A tyrosine on a β-strand of Clostridium acylphosphatase marks the site where this nanobody sits, its ring touched by both CDR1 and CDR3. The surrounding sheet mixes hydrophobic side chains with charged ones.

The target sequence: MVRYYIIVDGRVQGVGFRFFCTMTARKYDLTGWVRNMENGMVEMEVQGDDSSITKYIKDIKKGNRFIRVDELYQKKIEILPNERTFTEKY

The starting nanobody: EVKLVESGGGLVQPGGSLRLSCAASGFTFSLAIMAWYRQTPGKQRDLVADIVRSGPTKYGDSVKGRFTISRDNTKNTVYLQMNSLKPEDTAVYYCTAIIFRGFRLRGATQSWGQGTQVTVSS

Predicted structure:
């Protein structure tokens, strides 16, 4: 069980990226949240099994035809006990 | 330009407490990742604690449960509350920032303060 703080830049706002992150996190049984930043980046916290988070990061870096992730910063943070959901924040 | 100014260091007896402050200017503080590192002579700088924009923290193993990092985005200041101090905590403590400029992660920079001495001795 690990938790990461992640920031991404690129074409990641207004293109369904937060929904894509939410569905991808649920696919890998991860909890956390994702939010647009005022500067055009997207930030998130993601928690779960080490291998599942590795797959999650690989998938969101690939994006899709509308989403382009240019750079990703990740930093391990302390886990949040009893988190059960992955949500979009505003 | 970017400035990080530490204060609050000094001499303290074992078991005592100190609170370090780091006043920041010259960048958008609320977007930065802030941290404290410490260094003893002849050693590399070691992470003491860091805090990301959203609030989560991480601590070095030797300080968990004794030290608390916090930030005040309205005062552009990061703090380190150090309790139950031990002689092994004697070091120069540095404030550092990872600064994200504009809308690009590429080109993020890291800046350091000058450091403040903490000495734990009877």
């Amino acid at each position: 069980m690990v938790r990461y703080y992640i920031i991404v830049d690129g074409r990641v706002q207004g293109v369904g990226f937060r929904f894509f992150c939410t569905m991808t996190a649920r696919k890998y049984d991860l909890t956390g949240w994702v939010r647009n930043m005022e500067n055009g980046m997207v930030e998130m916290e993601v928690q779960g099994d080490d291998s599942s988070i590795t797959k999650y990061i690989k998938d969101i870096k690939k994006g899709n035809r509308f989403i382009r992730v240019d750079e990703l910063y990740q930093k391990k943070i302390e886990i949040l006990p009893n988190e059960r959901t992955f949500t979009e924040k505003y | 330009e970017v400035k990080l100014v530490e204060s609050g260091g000094g001499l303290v007896q074992p078991g005592g407490s100190l609170r370090l402050s780091c006043a920041a200017s010259g960048f958008t503080f609320s977007l930065a990742i802030m941290a404290w590192y410490r260094q003893t002579p002849g050693k590399q700088r070691d992470l003491v604690a860091d805090i990301v924009r959203s609030g989560p923290t991480k601590y070095g193993d030797s300080v968990k449960g004794r030290f608390t990092i916090s930030r005040d985005n309205t005062k552009n200041t990061v703090y380190l509350q150090m309790n139950s101090l031990k002689p092994e905590d004697t070091a120069v403590y540095y404030c550092t920032a990872i600064i994200f400029r504009g809308f690009r992660l590429r080109g993020a920079t890291q800046s350091w303060g000058q450091g403040t001495q903490v000495t734990v001795s009877s």

Every structure and binding effect here comes from computation, not measurement. Residues are numbered sequentially along each chain, without an antibody scheme.

That tyrosine is the target's Y73. At the start, the binder's CDR3 covers the patch around target I7 and Y73, while CDR2 lies across target Y5, E43, E45, K75 and I77. All mutations are in the binder, and each variant is made from and compared with the template, meaning the best design so far.

Q: P56 in CDR2 rests against target E45 and I77. Does P56S impair predicted binding?

A: No, predicted binding improves greatly, and P56S enters the template. Serine stays against I77 and hydrogen-bonds to E45, while binder T57 gains a backbone-to-backbone hydrogen bond with target E78. Replacing the rigid proline probably both supplies a donor for the glutamate and lets the neighbouring backbone settle against the target.

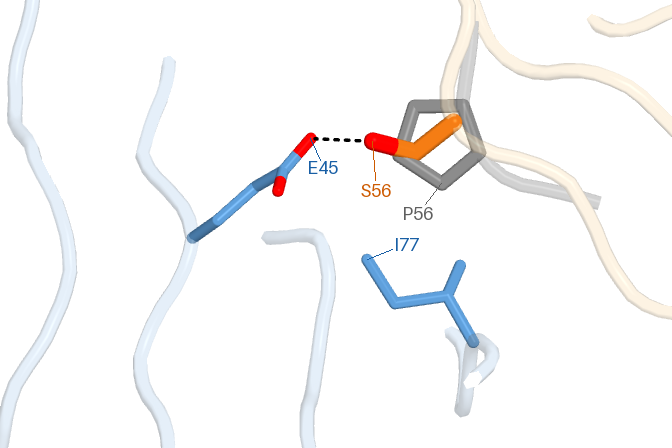
P56S beside target E45 and I77, with the old side chain in gray, the new one in orange and target residues in blue. In every panel, a dashed line is a polar contact in that particular model; some don't hold up in repeat predictions, and the text doesn't count them.

Q: Y59 in CDR2 hydrogen-bonds through its backbone to target E78. Would you keep the Y59K variant or drop it?

A: Either way; modelled binding hardly shifts, and the template stays. Lysine makes the same backbone bond, which suggests that the side chain matters little here.

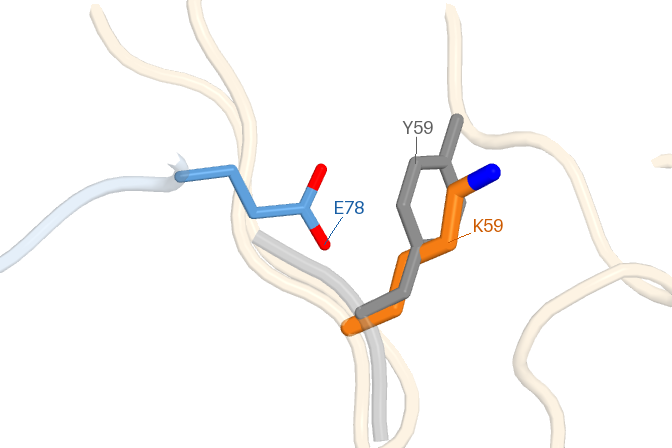
Y59K beside target E78.

Q: R104 in CDR3 only grazes target D9 and M41. How does R104M alter the interaction?

A: The predicted interaction is diminished. Methionine finds no lasting contact, and although binder I33 gains target Y5, binder L105 loses target I7 and V8 and its backbone bond to D9. The arginine may help hold the loop in a shape that seats its neighbour.

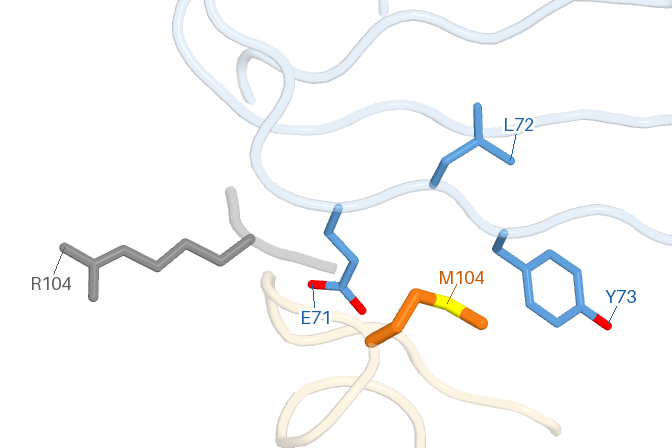
R104M with target E71, L72 and Y73, the template overlaid on the variant's pose.

Q: R53 in CDR2 touches target M37 and forms salt bridges with E38 and E43, close to the like charge of R35. F103 in CDR3 brushes target D9, N39 and M41. Does R53W+F103L impair binding?

A: Yes, predicted binding is severely impaired. The binder cannot be placed reliably, so there are no new contacts to read. A bulky tryptophan may fit poorly, but the effects of the two mutations cannot be separated.

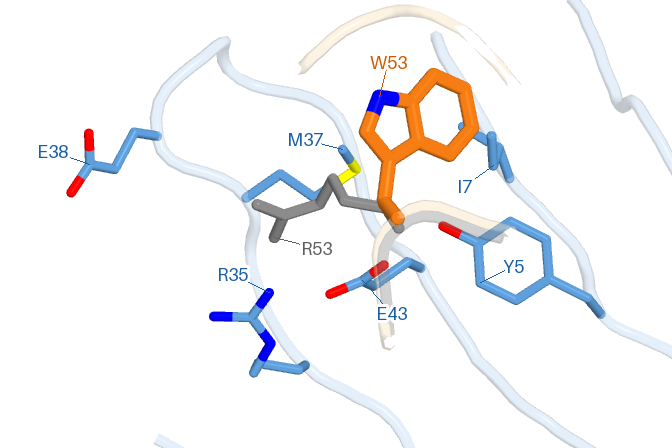
R53W among target R35, M37, E38 and E43.

Q: S54 in CDR2 lies against target W33 and hydrogen-bonds to E45. Would you keep S54Y or drop it?

A: Either would do; computed binding is about the same, so the template retains serine. Tyrosine leans on target R35 and E43 instead, binder R53 no longer sits near R35, and binder I33 reaches target Y5. These changes plausibly offset the lost hydrogen bond.

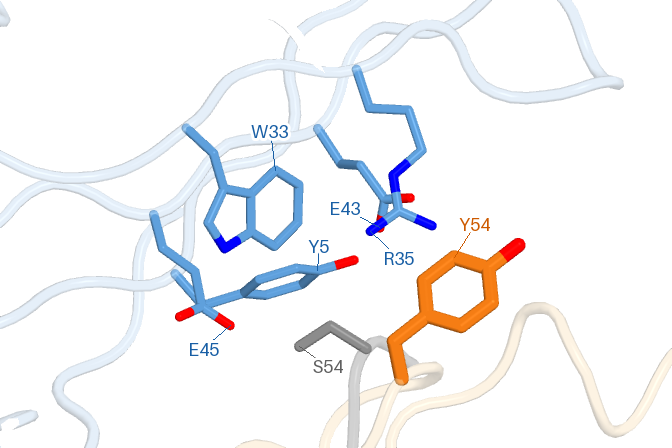
S54Y with target W33, R35, E43 and E45.

Q: F100 in CDR3 sits against target I7 and Y73. What does F100I do to the interaction?

A: It leaves the predicted interaction essentially unaltered, and the template stands. Isoleucine contacts target M41 instead, apparently trading one hydrophobic surface for another.

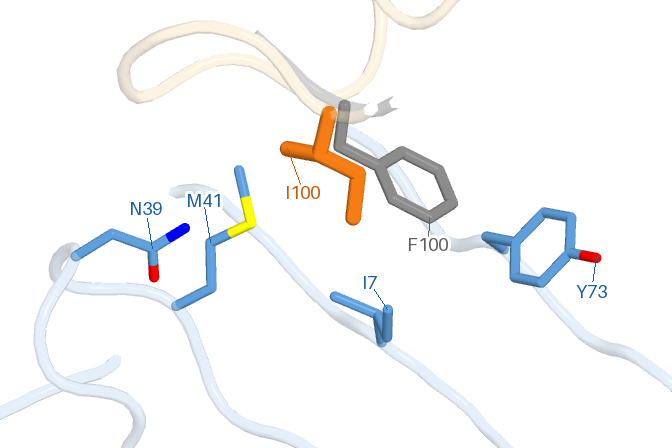
F100I with target I7, N39, M41 and Y73.

Q: L31 in CDR1 makes glancing contact with target M37 and N39. Does L31W impair binding?

A: No; modelled binding is left intact, though with no gain to carry forward. Tryptophan rests on target N39, and a ring against a polar loop residue at the rim probably adds little.

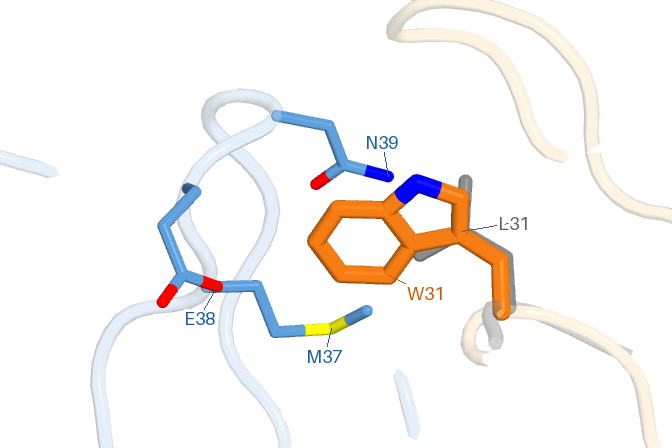
L31W near target M37, E38 and N39.

Q: The template's S56 hydrogen-bonds to target E45 and touches I77. Would you keep S56F or drop it?

A: Drop it; predicted binding suffers badly, and no trustworthy arrangement of the complex emerges. A phenyl ring cannot donate a hydrogen bond to the glutamate and is probably too large for the space.

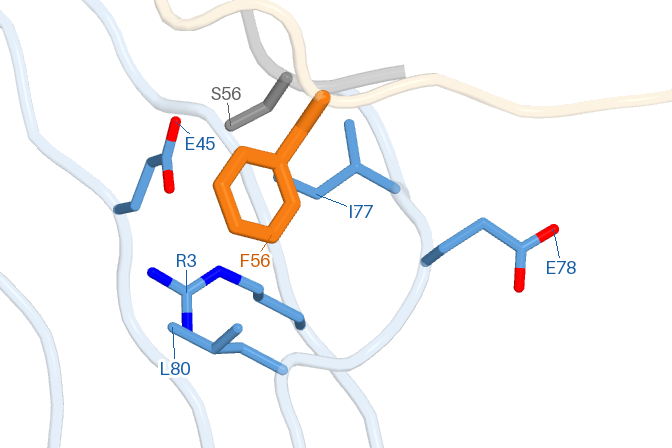
S56F with target E45, I77 and E78.

Q: L105 in CDR3 nestles among target I7, V8, D9, M41, E71, L72 and Y73, its backbone hydrogen-bonded to D9. How does L105M alter the interaction?

A: The computed interaction is weakened. Methionine loses target M41 but keeps the other contacts, and binder I33 gains target Y5. The flexible, unbranched chain probably fills this hollow less snugly than leucine.

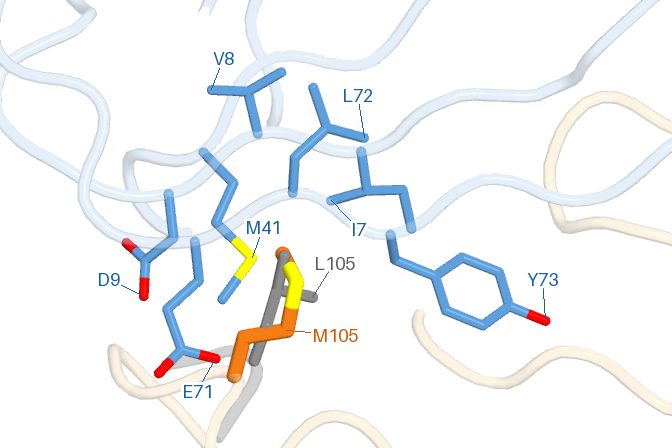
L105M among target I7, V8, D9, M41, E71, L72 and Y73.

Q: The ring of binder F100 meets target I7 and Y73. Does F100Y impair binding?

A: Yes, binding is predicted to be impaired. Tyrosine holds I7 but loses Y73, and binder R53 comes away from target M37. The added hydroxyl may be awkward on this hydrophobic patch and shift the ring.

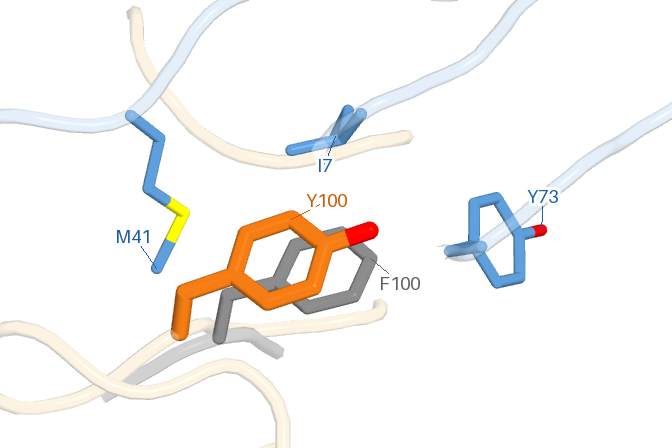
F100Y beside target I7, M41 and Y73.

Q: Binder F100 and L105 share target I7 and Y73, and L105 also reaches V8, D9, M41, E71 and L72. Would you keep F100L+L105F or drop it?

A: Drop it; modelled binding falls sharply. L100 touches only target I7, while F105 retains M41, E71 and Y73 but loses the rest, including the backbone bond to D9. The ring may be too big for leucine's seat, although neither mutation is tested alone.

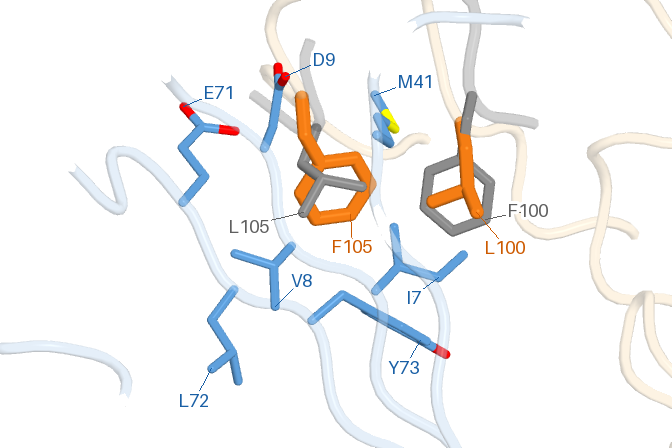
F100L+L105F with target I7, D9, M41, E71 and Y73.

Q: With binder F100 again starting against target I7 and Y73, how does F100V change the interaction?

A: The predicted interaction is greatly diminished. Valine moves to target M41, and binder L105 loses target V8. Isoleucine makes the same switch to M41 without penalty, so valine may simply be too small to support the packing around L105.

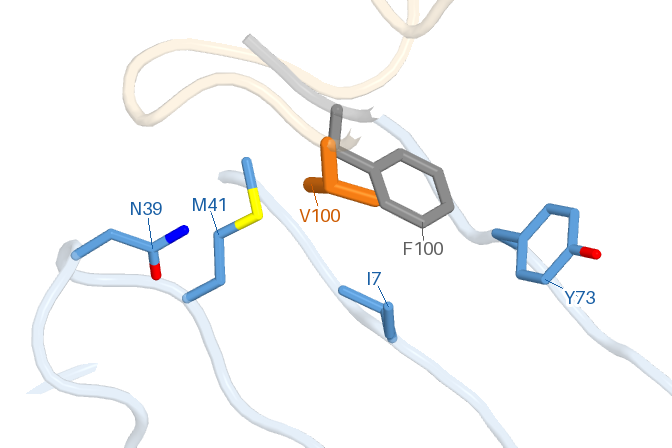
F100V with target I7, N39, M41 and Y73.

Q: Binder S54 contacts target W33 and hydrogen-bonds to E45. Does S54K impair binding?

A: Yes, expected binding is heavily impaired, and the binder's position becomes uncertain. Size alone is an unlikely cause, since tyrosine is tolerated. Despite the nearby glutamates, another positive charge may be unwelcome beside target R35 and binder R53.

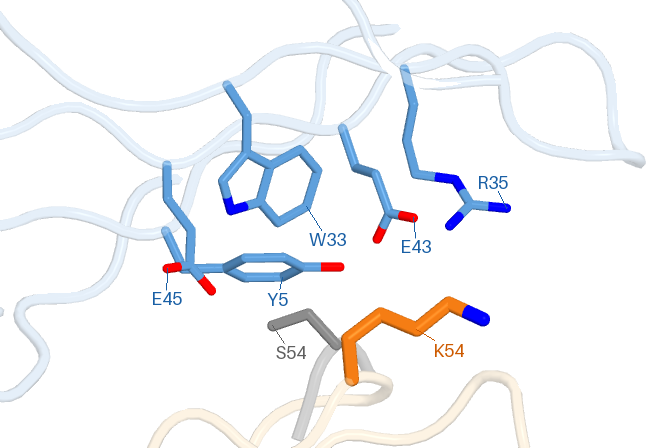
S54K among target W33, R35, E43 and E45.

Q: Binder L105 spans the target strands that carry I7 and Y73, with a backbone bond to D9. Would you keep L105D or drop it?

A: Drop it; predicted binding suffers. Aspartate holds no stable contact, probably because it is a poor match for a hydrophobic hollow flanked by the acidic D9 and E71 of the target. The binder seems to shift, with its I33, K58 and I98 now meeting target Y5, K76 and Y73, respectively.

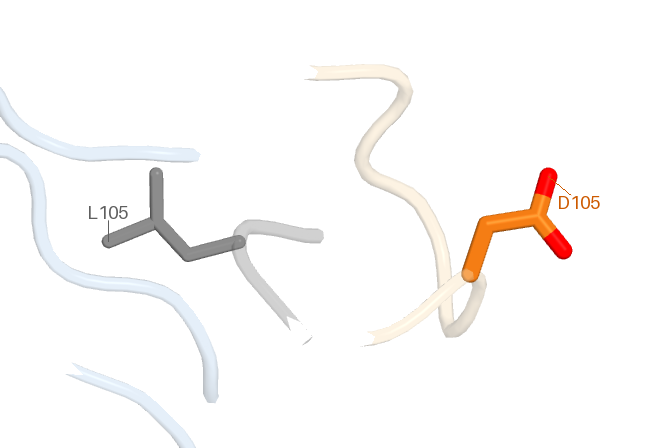
L105D, with the template overlaid on the variant's pose.

Q: F103 in CDR3 skims target D9, N39 and M41. How does F103R alter the interaction?

A: The modelled interaction is enhanced, and F103R joins P56S in the template. Arginine only brushes the same residues, plus target G10 and G40, so the contacts do not explain the gain. A positive charge near D9 may help, as may the removal of an exposed hydrophobic ring.

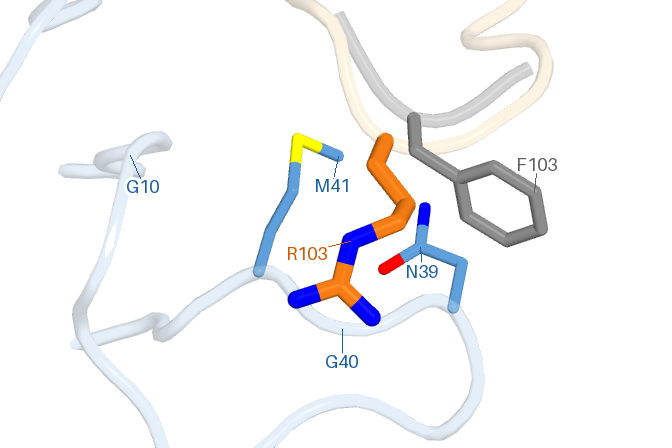
F103R near target G10, N39, G40 and M41.

Q: Binder R53 lies against target M37 and E43, salt-bridged to E38 and E43 but near the positive R35. Binder K58 lightly touches the target from K75 to E78. Does R53L+K58L impair binding?

A: No, it improves predicted binding, and both mutations enter the template. L53 settles on target Y5, and L58 on target I77 and E78. Binder V52 also picks up target I77, and binder F100 regains target Y73, a contact missing from the preceding template. Hydrophobic packing and relief of the repulsion from R35 may outweigh the lost salt bridges, but neither mutation can be credited alone.

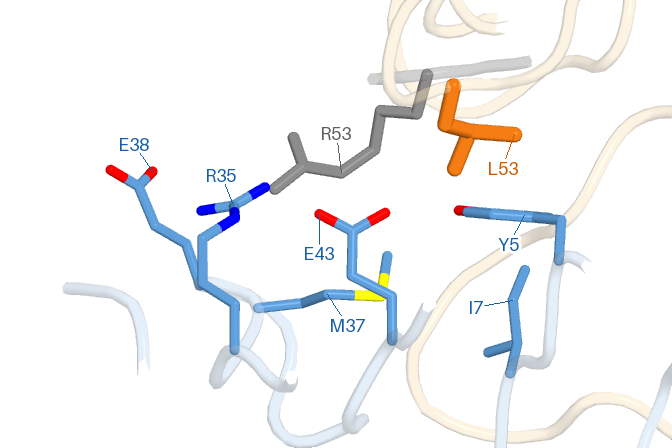
R53L with target Y5, R35, M37, E38 and E43.

Q: In this template, S56 still hydrogen-bonds to target E45 and rests on I77. Would you keep S56K or drop it?

A: Drop it; computed binding is far poorer, and the complex has no dependable geometry. Lysine could in principle pair with E45, but its result matches that of phenylalanine, suggesting that this position lacks room for a large side chain.

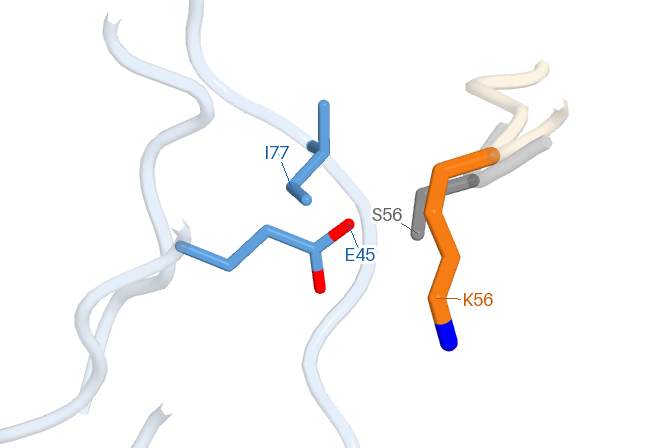
S56K beside target E45 and I77.

The best design overall carries R53L+P56S+K58L+F103R. It is predicted to bind far better than the start, and its interface is modelled with confidence.

Its sequence: EVKLVESGGGLVQPGGSLRLSCAASGFTFSLAIMAWYRQTPGKQRDLVADIVLSGSTLYGDSVKGRFTISRDNTKNTVYLQMNSLKPEDTAVYYCTAIIFRGRRLRGATQSWGQGTQVTVSS

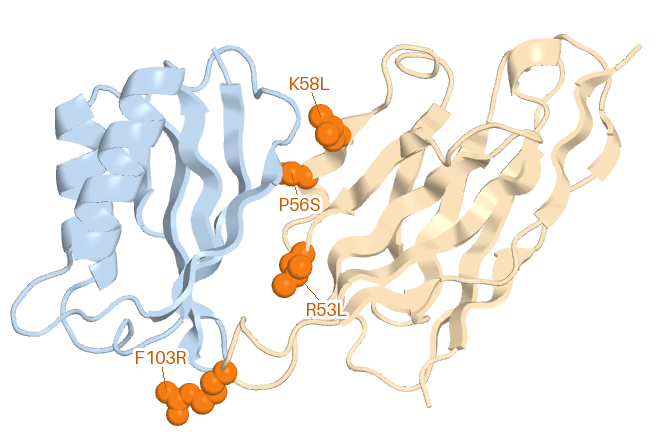
The whole final complex, with the target in pale blue, the binder in pale orange and the side chains that differ from the start as orange spheres.

The predictions favor a binder that holds this sheet with both CDR3 and CDR2. In CDR3, position 105 is best served by leucine, seated between the target strands bearing I7 and Y73 with its backbone bonded to D9. Methionine and aspartate both do worse. Position 100 suits a sizeable nonpolar side chain, phenylalanine or isoleucine, over valine or tyrosine. Arginine is preferred to phenylalanine at 103 and to methionine at 104, despite little direct contact.

In CDR2, the clearest preference is for a small hydrogen-bond donor, serine, at 56. It engages target E45 alongside binder S54, while the backbones of binder T57 and Y59 bond to target E78. Leucines at 53 and 58, tested as a pair, add packing against target Y5 and I77. Around these, binder I33 and V52 lie on the sheet, and binder D50, K64 and R106 form salt bridges with target K75, E78 and E71, respectively, though no variant tests them. Binder positions 31 and 59 each tolerate the mutation tried, and 54 accepts tyrosine.

The predictions argue against large side chains at 56, lysine at 54, the pairs R53W+F103L and F100L+L105F, and changes in CDR3 that loosen the seating of L105.